Designing a minibinder against bacterial dihydrofolate reductase

The target is bacterial dihydrofolate reductase: MIILVAAVAKNNVIGKENDLPWYLPEDLKRFKRLTTGKTVLMGRKTYDSIIRRLGKPLPNRKNVVVTRDANFKAPEGVEIYHSLDAALAKYGNEHLFVIGGGEIYRQTIDRADKLEITHVDQQIDGDAFFPEIDEKKWKKTEEEPHEGYTFVTYERN

The starting binder has this sequence: EEEEEKRLKAQLRRLAVWLNWGMMYPLFFGGGDDEEDGEHLSPEERREMRALKREIRALERIYYPLLRRSNELVARRLAREAAQQ

Predicted starting complex, target first:
Amino acid sequence: MIILVAAVAKNNVIGKENDLPWYLPEDLKRFKRLTTGKTVLMGRKTYDSIIRRLGKPLPNRKNVVVTRDANFKAPEGVEIYHSLDAALAKYGNEHLFVIGGGEIYRQTIDRADKLEITHVDQQIDGDAFFPEIDEKKWKKTEEEPHEGYTFVTYERN
Amino acid sequence: EEEEEKRLKAQLRRLAVWLNWGMMYPLFFGGGDDEEDGEHLSPEERREMRALKREIRALERIYYPLLRRSNELVARRLAREAAQQ
Repeated sequence: MIILVAAVAKNNVIGKENDLPWYLPEDLKRFKRLTTGKTVLMGRKTYDSIIRRLGKPLPNRKNVVVTRDANFKAPEGVEIYHSLDAALAKYGNEHLFVIGGGEIYRQTIDRADKLEITHVDQQIDGDAFFPEIDEKKWKKTEEEPHEGYTFVTYERN
Repeated sequence: EEEEEKRLKAQLRRLAVWLNWGMMYPLFFGGGDDEEDGEHLSPEERREMRALKREIRALERIYYPLLRRSNELVARRLAREAAQQ
């Protein structure tokens, strides 16, 4: 089961300069709840942001990084793939959580089974975007409104 | 007013970056909000987590009033723009 997890502004922004342009502490807690004990898939830029800010990979989950850089190195326990198809072939039958960034979301959305989206009720300047969620392909199955944002689960039609 | 809006947005973005990564660290490596501090940490690590949580709370006290002010400026600008159409 391939699941995309993202927080998305009204103008489809998901980040700026590899950081989140909003602060939603309950969304961070939700991210932890969804992904603990599971496998997370990310691009190189998202991984680099995690290391730059936290000093180490996300704990208590398998970290999988997809990059074209043949010289990319990571600590023991972090899995590196140079092909998205190879990573999805290995982990796509598990609960695989795709956590960014924009290029990885764009390449995976058509193969995903579920989207766990936080819709942020703001238009925000940014340089990374989530792909359009085609409502002919995706239906809302759960909604949890909060002040200023809503957690929405999408499943395929 | 427009210049103030731009300055607040830039400040809010910088605060959001610090708060997100500051919050993620105790959430993933410490006890988080839902666990007792220090149950699996050394005494030094527990001290560091408490200090970080205090800093997060201090930054939140700055962040939310600035966010409210920024939202007010945006609402006033949009109302002016609507009235001119």

Every structure here is predicted, and every outcome is computed from the modelled interface rather than measured.

Trial 1. Binder Tyr63 to Leu, in helix 3, has a strongly negative predicted effect relative to the starting design. The tyrosine packs against target Tyr23 and hydrogen-bonds to its backbone, whereas the mutant cannot be placed on the target with confidence. Leucine is shorter and has neither ring nor hydroxyl, so this site probably depends on tyrosine's reach, its hydrogen bond, or both.

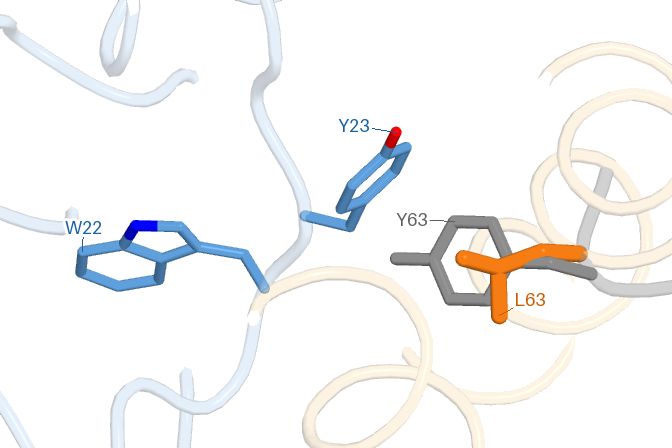
Tyr63 to Leu beside target Trp22 and Tyr23, with the old side chain gray, the new one orange and target residues blue. Throughout, dashed lines are the polar contacts of just the one model drawn; a bond that most other predictions lack is treated as absent in the text.

Trial 2. Binder Asn20 to Ile in helix 1 and Glu35 to Thr in helix 2 together have a neutral predicted effect. Asn20 hydrogen-bonds to the backbone of target Leu20 and Trp22 and packs against Leu20 and Tyr23. Isoleucine gives up the hydrogen bonds but touches all three residues plus Leu28, so nonpolar contact may offset the loss. Position 35 makes no lasting contact in either form. Neither mutation is kept.

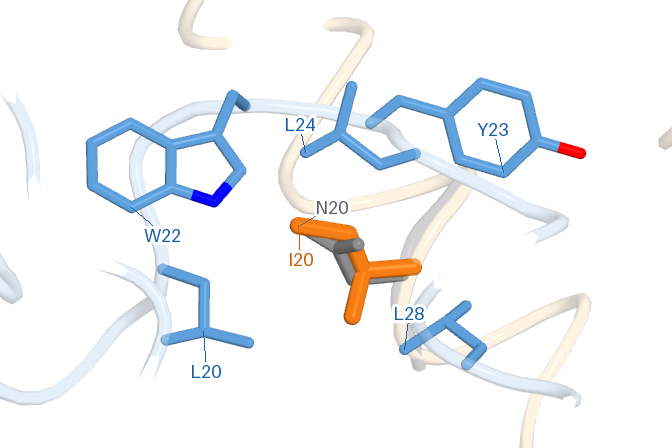
Asn20 to Ile among target Leu20, Trp22, Tyr23 and Leu28.

Trial 3. The mutations are binder Val17 to Glu in helix 1 and Tyr64 to Phe in helix 3, and the predicted effect is negative. Val17 rests against target Asp19, where glutamate brings two negative charges together. Phe64 retains the tyrosine's contact with target Tyr23 and adds Pro25, while binder Met24 gains target Arg53. Repulsion is the likelier cause, though the pair does not isolate it. Both are discarded.

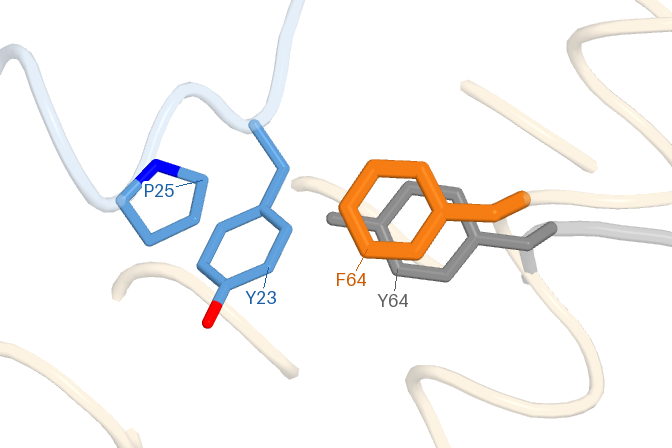
Tyr64 to Phe next to target Tyr23 and Pro25.

Trial 4. Changing binder Leu19 to Phe and Tyr25 to Met, both in helix 1, has a large negative predicted effect. Phe19 lies against target Tyr23 as leucine does, but Met25 only grazes target Leu54, on which the tyrosine packs. Elsewhere, binder Val17 loses target Asp19 and binder Met24 loses target Leu28, although new contacts appear, including a salt bridge from binder Arg68 to target Glu147. The helix may sit differently, and either mutation could be responsible. The starting design stays.

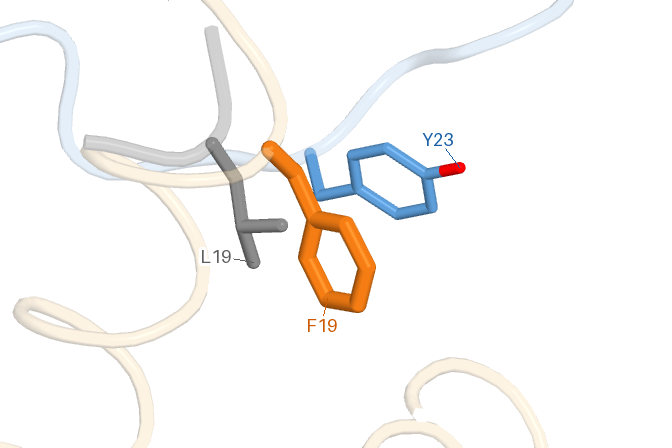
Leu19 to Phe beside target Tyr23.

Trial 5. For binder Arg13 to Phe, in helix 1, the predicted effect is positive. Arginine packs against target Lys16, placing like charges close together. Phenylalanine keeps that contact without the charge and extends to Glu17 and Pro21 in the same target loop. The gain plausibly combines relief of repulsion with broader packing, since aromatic rings fit well against proline. This becomes the best design so far.

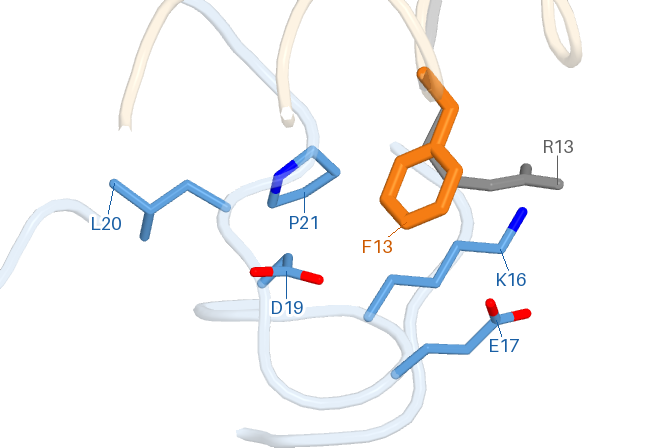
Arg13 to Phe by target Lys16, Glu17 and Pro21.

Trial 6. Binder Leu19 to Glu has a negative predicted effect compared with the new Phe13 design. Glutamate still touches target Tyr23, but puts a charge where a nonpolar group lay against the ring. Binder Trp21 also shifts, losing target Ser49, Ile50 and Leu54 and gaining Arg52, while binder Met23 and Met24 pick up target Lys29 and Arg53. A poor match at position 19 seems to disturb the helix's wider fit, and leucine is retained.

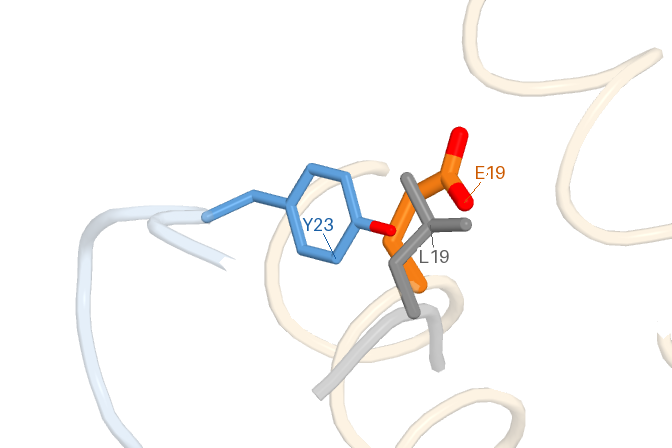
Leu19 to Glu beside target Tyr23.

Trial 7. Binder Phe13 to Arg, combined with Ser70 to His in helix 3, gives a strongly negative predicted effect. Arginine restores the like-charge pairing with target Lys16 and gives up Glu17 and Pro21. Binder Trp21 again loses target Ser49, Ile50 and Leu54. Neither residue at position 70 contacts the target consistently. Trial 5 implicates the reversal at position 13, although histidine may add an indirect cost. Both mutations are dropped.

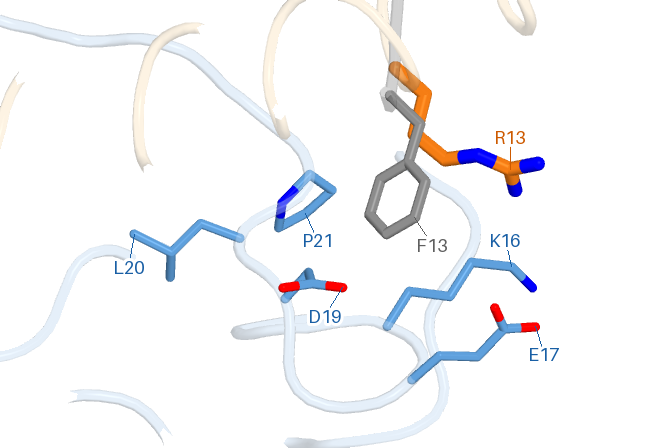
Phe13 to Arg by target Lys16, Glu17 and Pro21.

Trial 8. With binder Lys9 to Gln, in helix 1, the predicted effect is negligible. Lysine has no stable partner on the target, and glutamine only brushes target Asp125. The position appears too peripheral for this loss of charge to matter, and Lys9 stays.

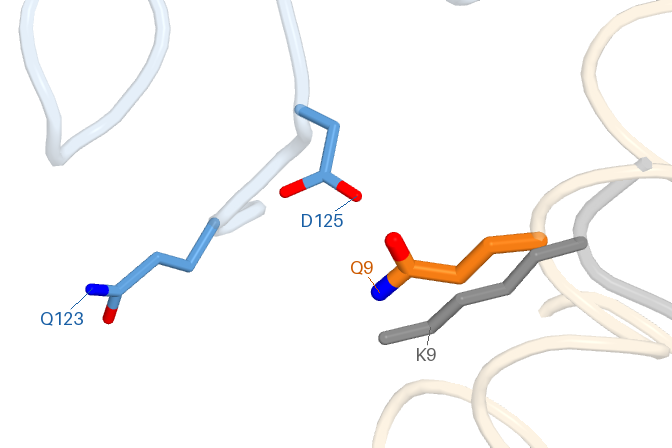
Lys9 to Gln near target Gln123 and Asp125.

Trial 9. The predicted effect of binder Phe13 to Leu with Met23 to Ile, both in helix 1, is negative. Leu13 keeps target Pro21 but loses Lys16 and Glu17, and Ile23 keeps target Tyr23 but loses Leu28. Binder Trp21 also loses target Leu54, and binder Tyr63 loses its hydrogen bond to the target backbone. Both replacements are nonpolar, so reach and shape probably matter, though their separate costs are unknown. Neither is carried forward.

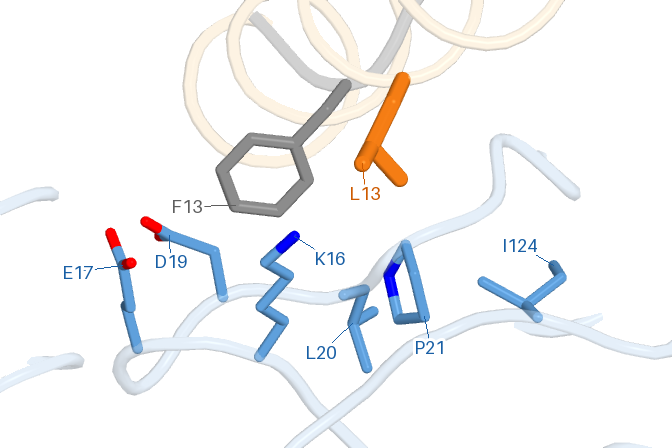
Phe13 to Leu near target Lys16, Glu17 and Pro21.

Trial 10. Binder Leu19 to Met and Tyr63 to Lys have a strongly negative predicted effect. Both original residues pack against target Tyr23, with Tyr63 also bonding to its backbone, and the double mutant has no reliable modelled placement. Losing Tyr63 was enough to cause this in trial 1, so methionine at position 19 cannot be judged separately. The pair is rejected.

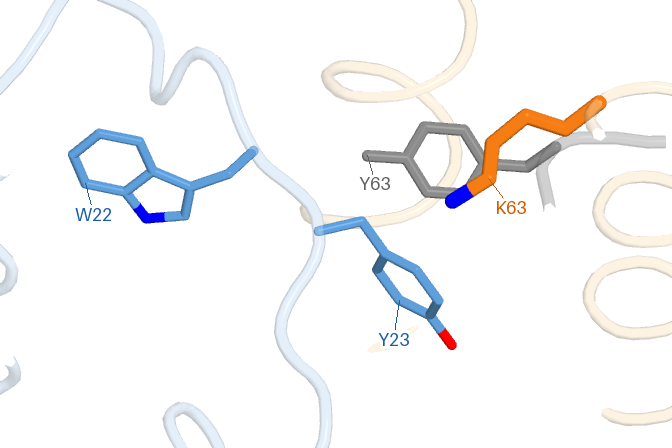
Tyr63 to Lys beside target Trp22 and Tyr23.

Trial 11. Binder Leu19 to Lys, on its own, has a large negative predicted effect. Leucine's packing against target Tyr23 gives way to a complex too uncertain for contacts to be assigned. Together with trial 6, this suggests that the site tolerates neither sign of charge. Leucine remains.

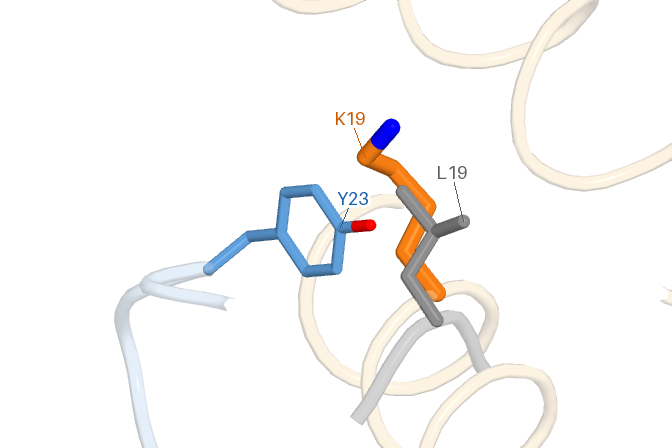
Leu19 to Lys beside target Tyr23.

Trial 12. Binder Trp21 to Ala and Phe29 to Val, both in helix 1, have a positive predicted effect. Trp21 hydrogen-bonds to target Asp19 and packs against Ser49, Ile50, Arg53 and Leu54, of which alanine keeps only Arg53. Phe29 contacts target Leu54, Lys56 and Pro59, whereas valine just skims the first two. Binder Met24 trades target Leu28 for Arg53, and binder Asn20 loses target Tyr23. These mostly lost contacts do not explain the gain. Smaller side chains might let the helix settle more easily, but neither mutation can be credited alone. Both join Phe13 in the best design so far.

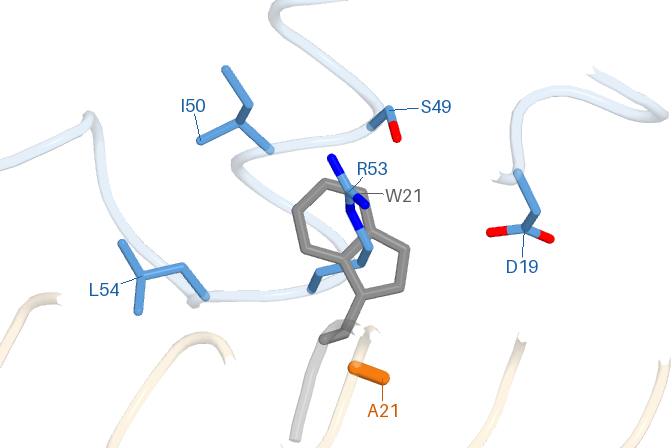
Trp21 to Ala near target Asp19, Ser49, Ile50, Arg53 and Leu54.

Trial 13. Against this updated design, binder Lys9 to Gln in helix 1 and Glu55 to Arg in helix 3 have a neutral predicted effect. Lys9 now grazes target Gln123, a faint contact that glutamine loses. Position 55 has no persistent target partner with either charge. Both sites seem to contribute little, and neither mutation is adopted.

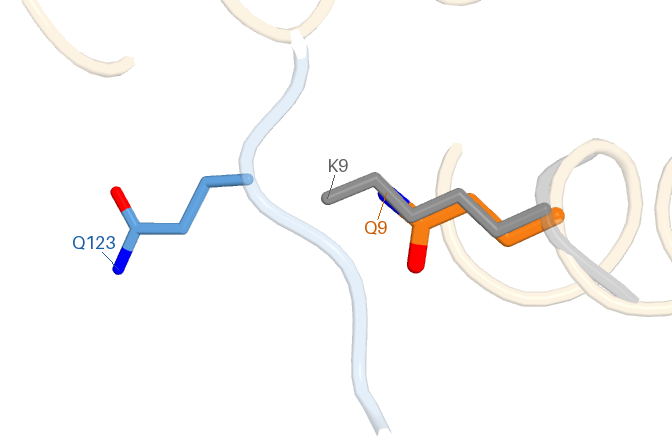
Lys9 to Gln near target Gln123.

Trial 14. For binder Glu60 to Asp, in helix 3, the predicted effect is negative. Glutamate both hydrogen-bonds to target Tyr23 and packs against it. Aspartate, one methylene shorter, preserves the charge and the hydrogen bond but loses the packing. Side-chain length therefore appears to count here, and Glu60 is retained.

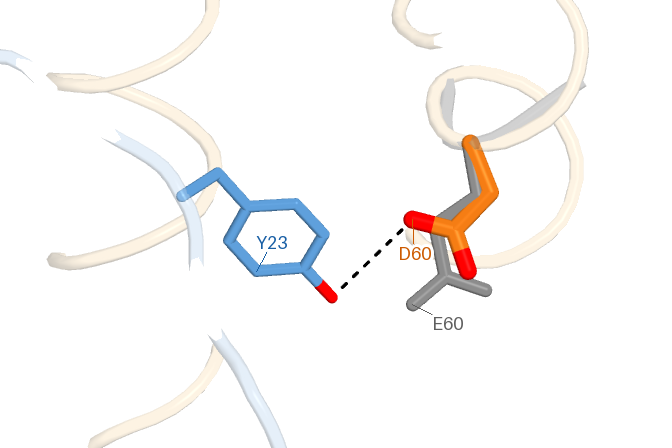
Glu60 to Asp beside target Tyr23.

Trial 15. Binder Asp37 to Glu, in helix 2, has little predicted effect either way. Aspartate makes no regular target contact, while the longer glutamate just reaches target Lys32. The backbone of binder Gly31 also gains a hydrogen bond to that lysine. These additions at the edge of the interface bring no evident benefit, and the mutation is not kept.

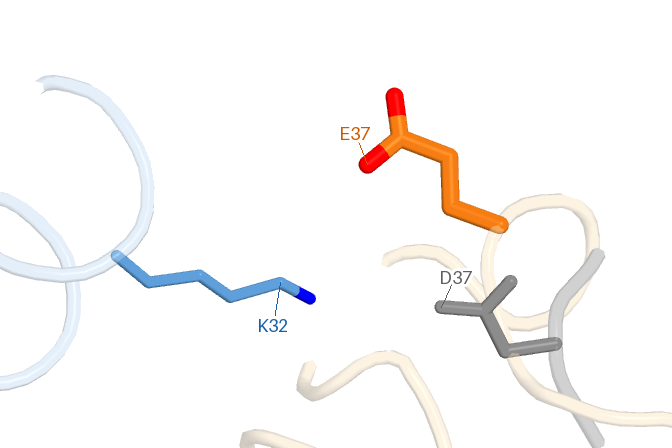
Asp37 to Glu near target Lys32.

The best design overall comes from trial 12 and carries Arg13 to Phe, Trp21 to Ala and Phe29 to Val. It improves on the start in the predictions, and its interface is modelled with confidence.

Its sequence is: EEEEEKRLKAQLFRLAVWLNAGMMYPLFVGGGDDEEDGEHLSPEERREMRALKREIRALERIYYPLLRRSNELVARRLAREAAQQ

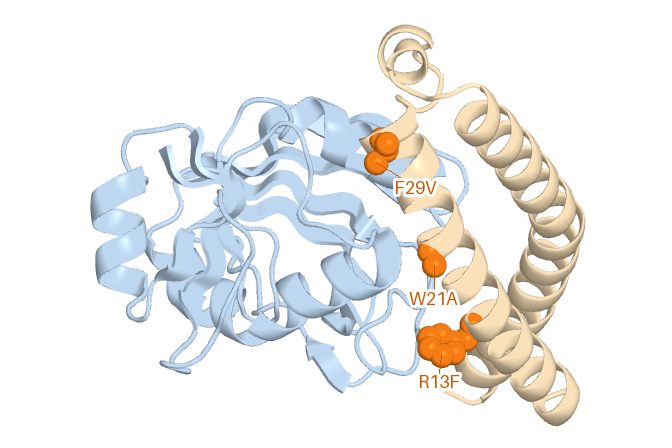
The final complex, with the target pale blue, the binder pale orange and side chains that differ from the start as orange spheres.

The predictions favor a binder that surrounds target Tyr23. They prefer nonpolar leucine at binder position 19, the longer acid glutamate at 60, and tyrosine at 63 to pack and bond with the target backbone, supported by binder Met23 and Tyr64. Against target Lys16 and Pro21, they favor an uncharged aromatic ring at binder position 13. Binder position 20 appears to accept either hydrogen bonding or nonpolar packing, and the smaller Ala21 and Val29 are preferred as a pair.

In the final model, binder Met24 and Tyr25 cover target Leu54. Binder Leu27 and Phe28 provide nonpolar packing around target Leu28, Phe31, Lys32, Leu58 and Pro59, and binder Asp33 forms a salt bridge with target Lys29, although these last three binder positions are never varied.

The predictions argue against charge at binder position 19, replacing Tyr63, shortening Glu60, and a positive charge beside target Lys16. An acid beside target Asp19 is probably also best avoided. Mutations at binder positions 9, 35, 37 and 55 make little modelled difference, and extra contacts alone do not ensure a better prediction.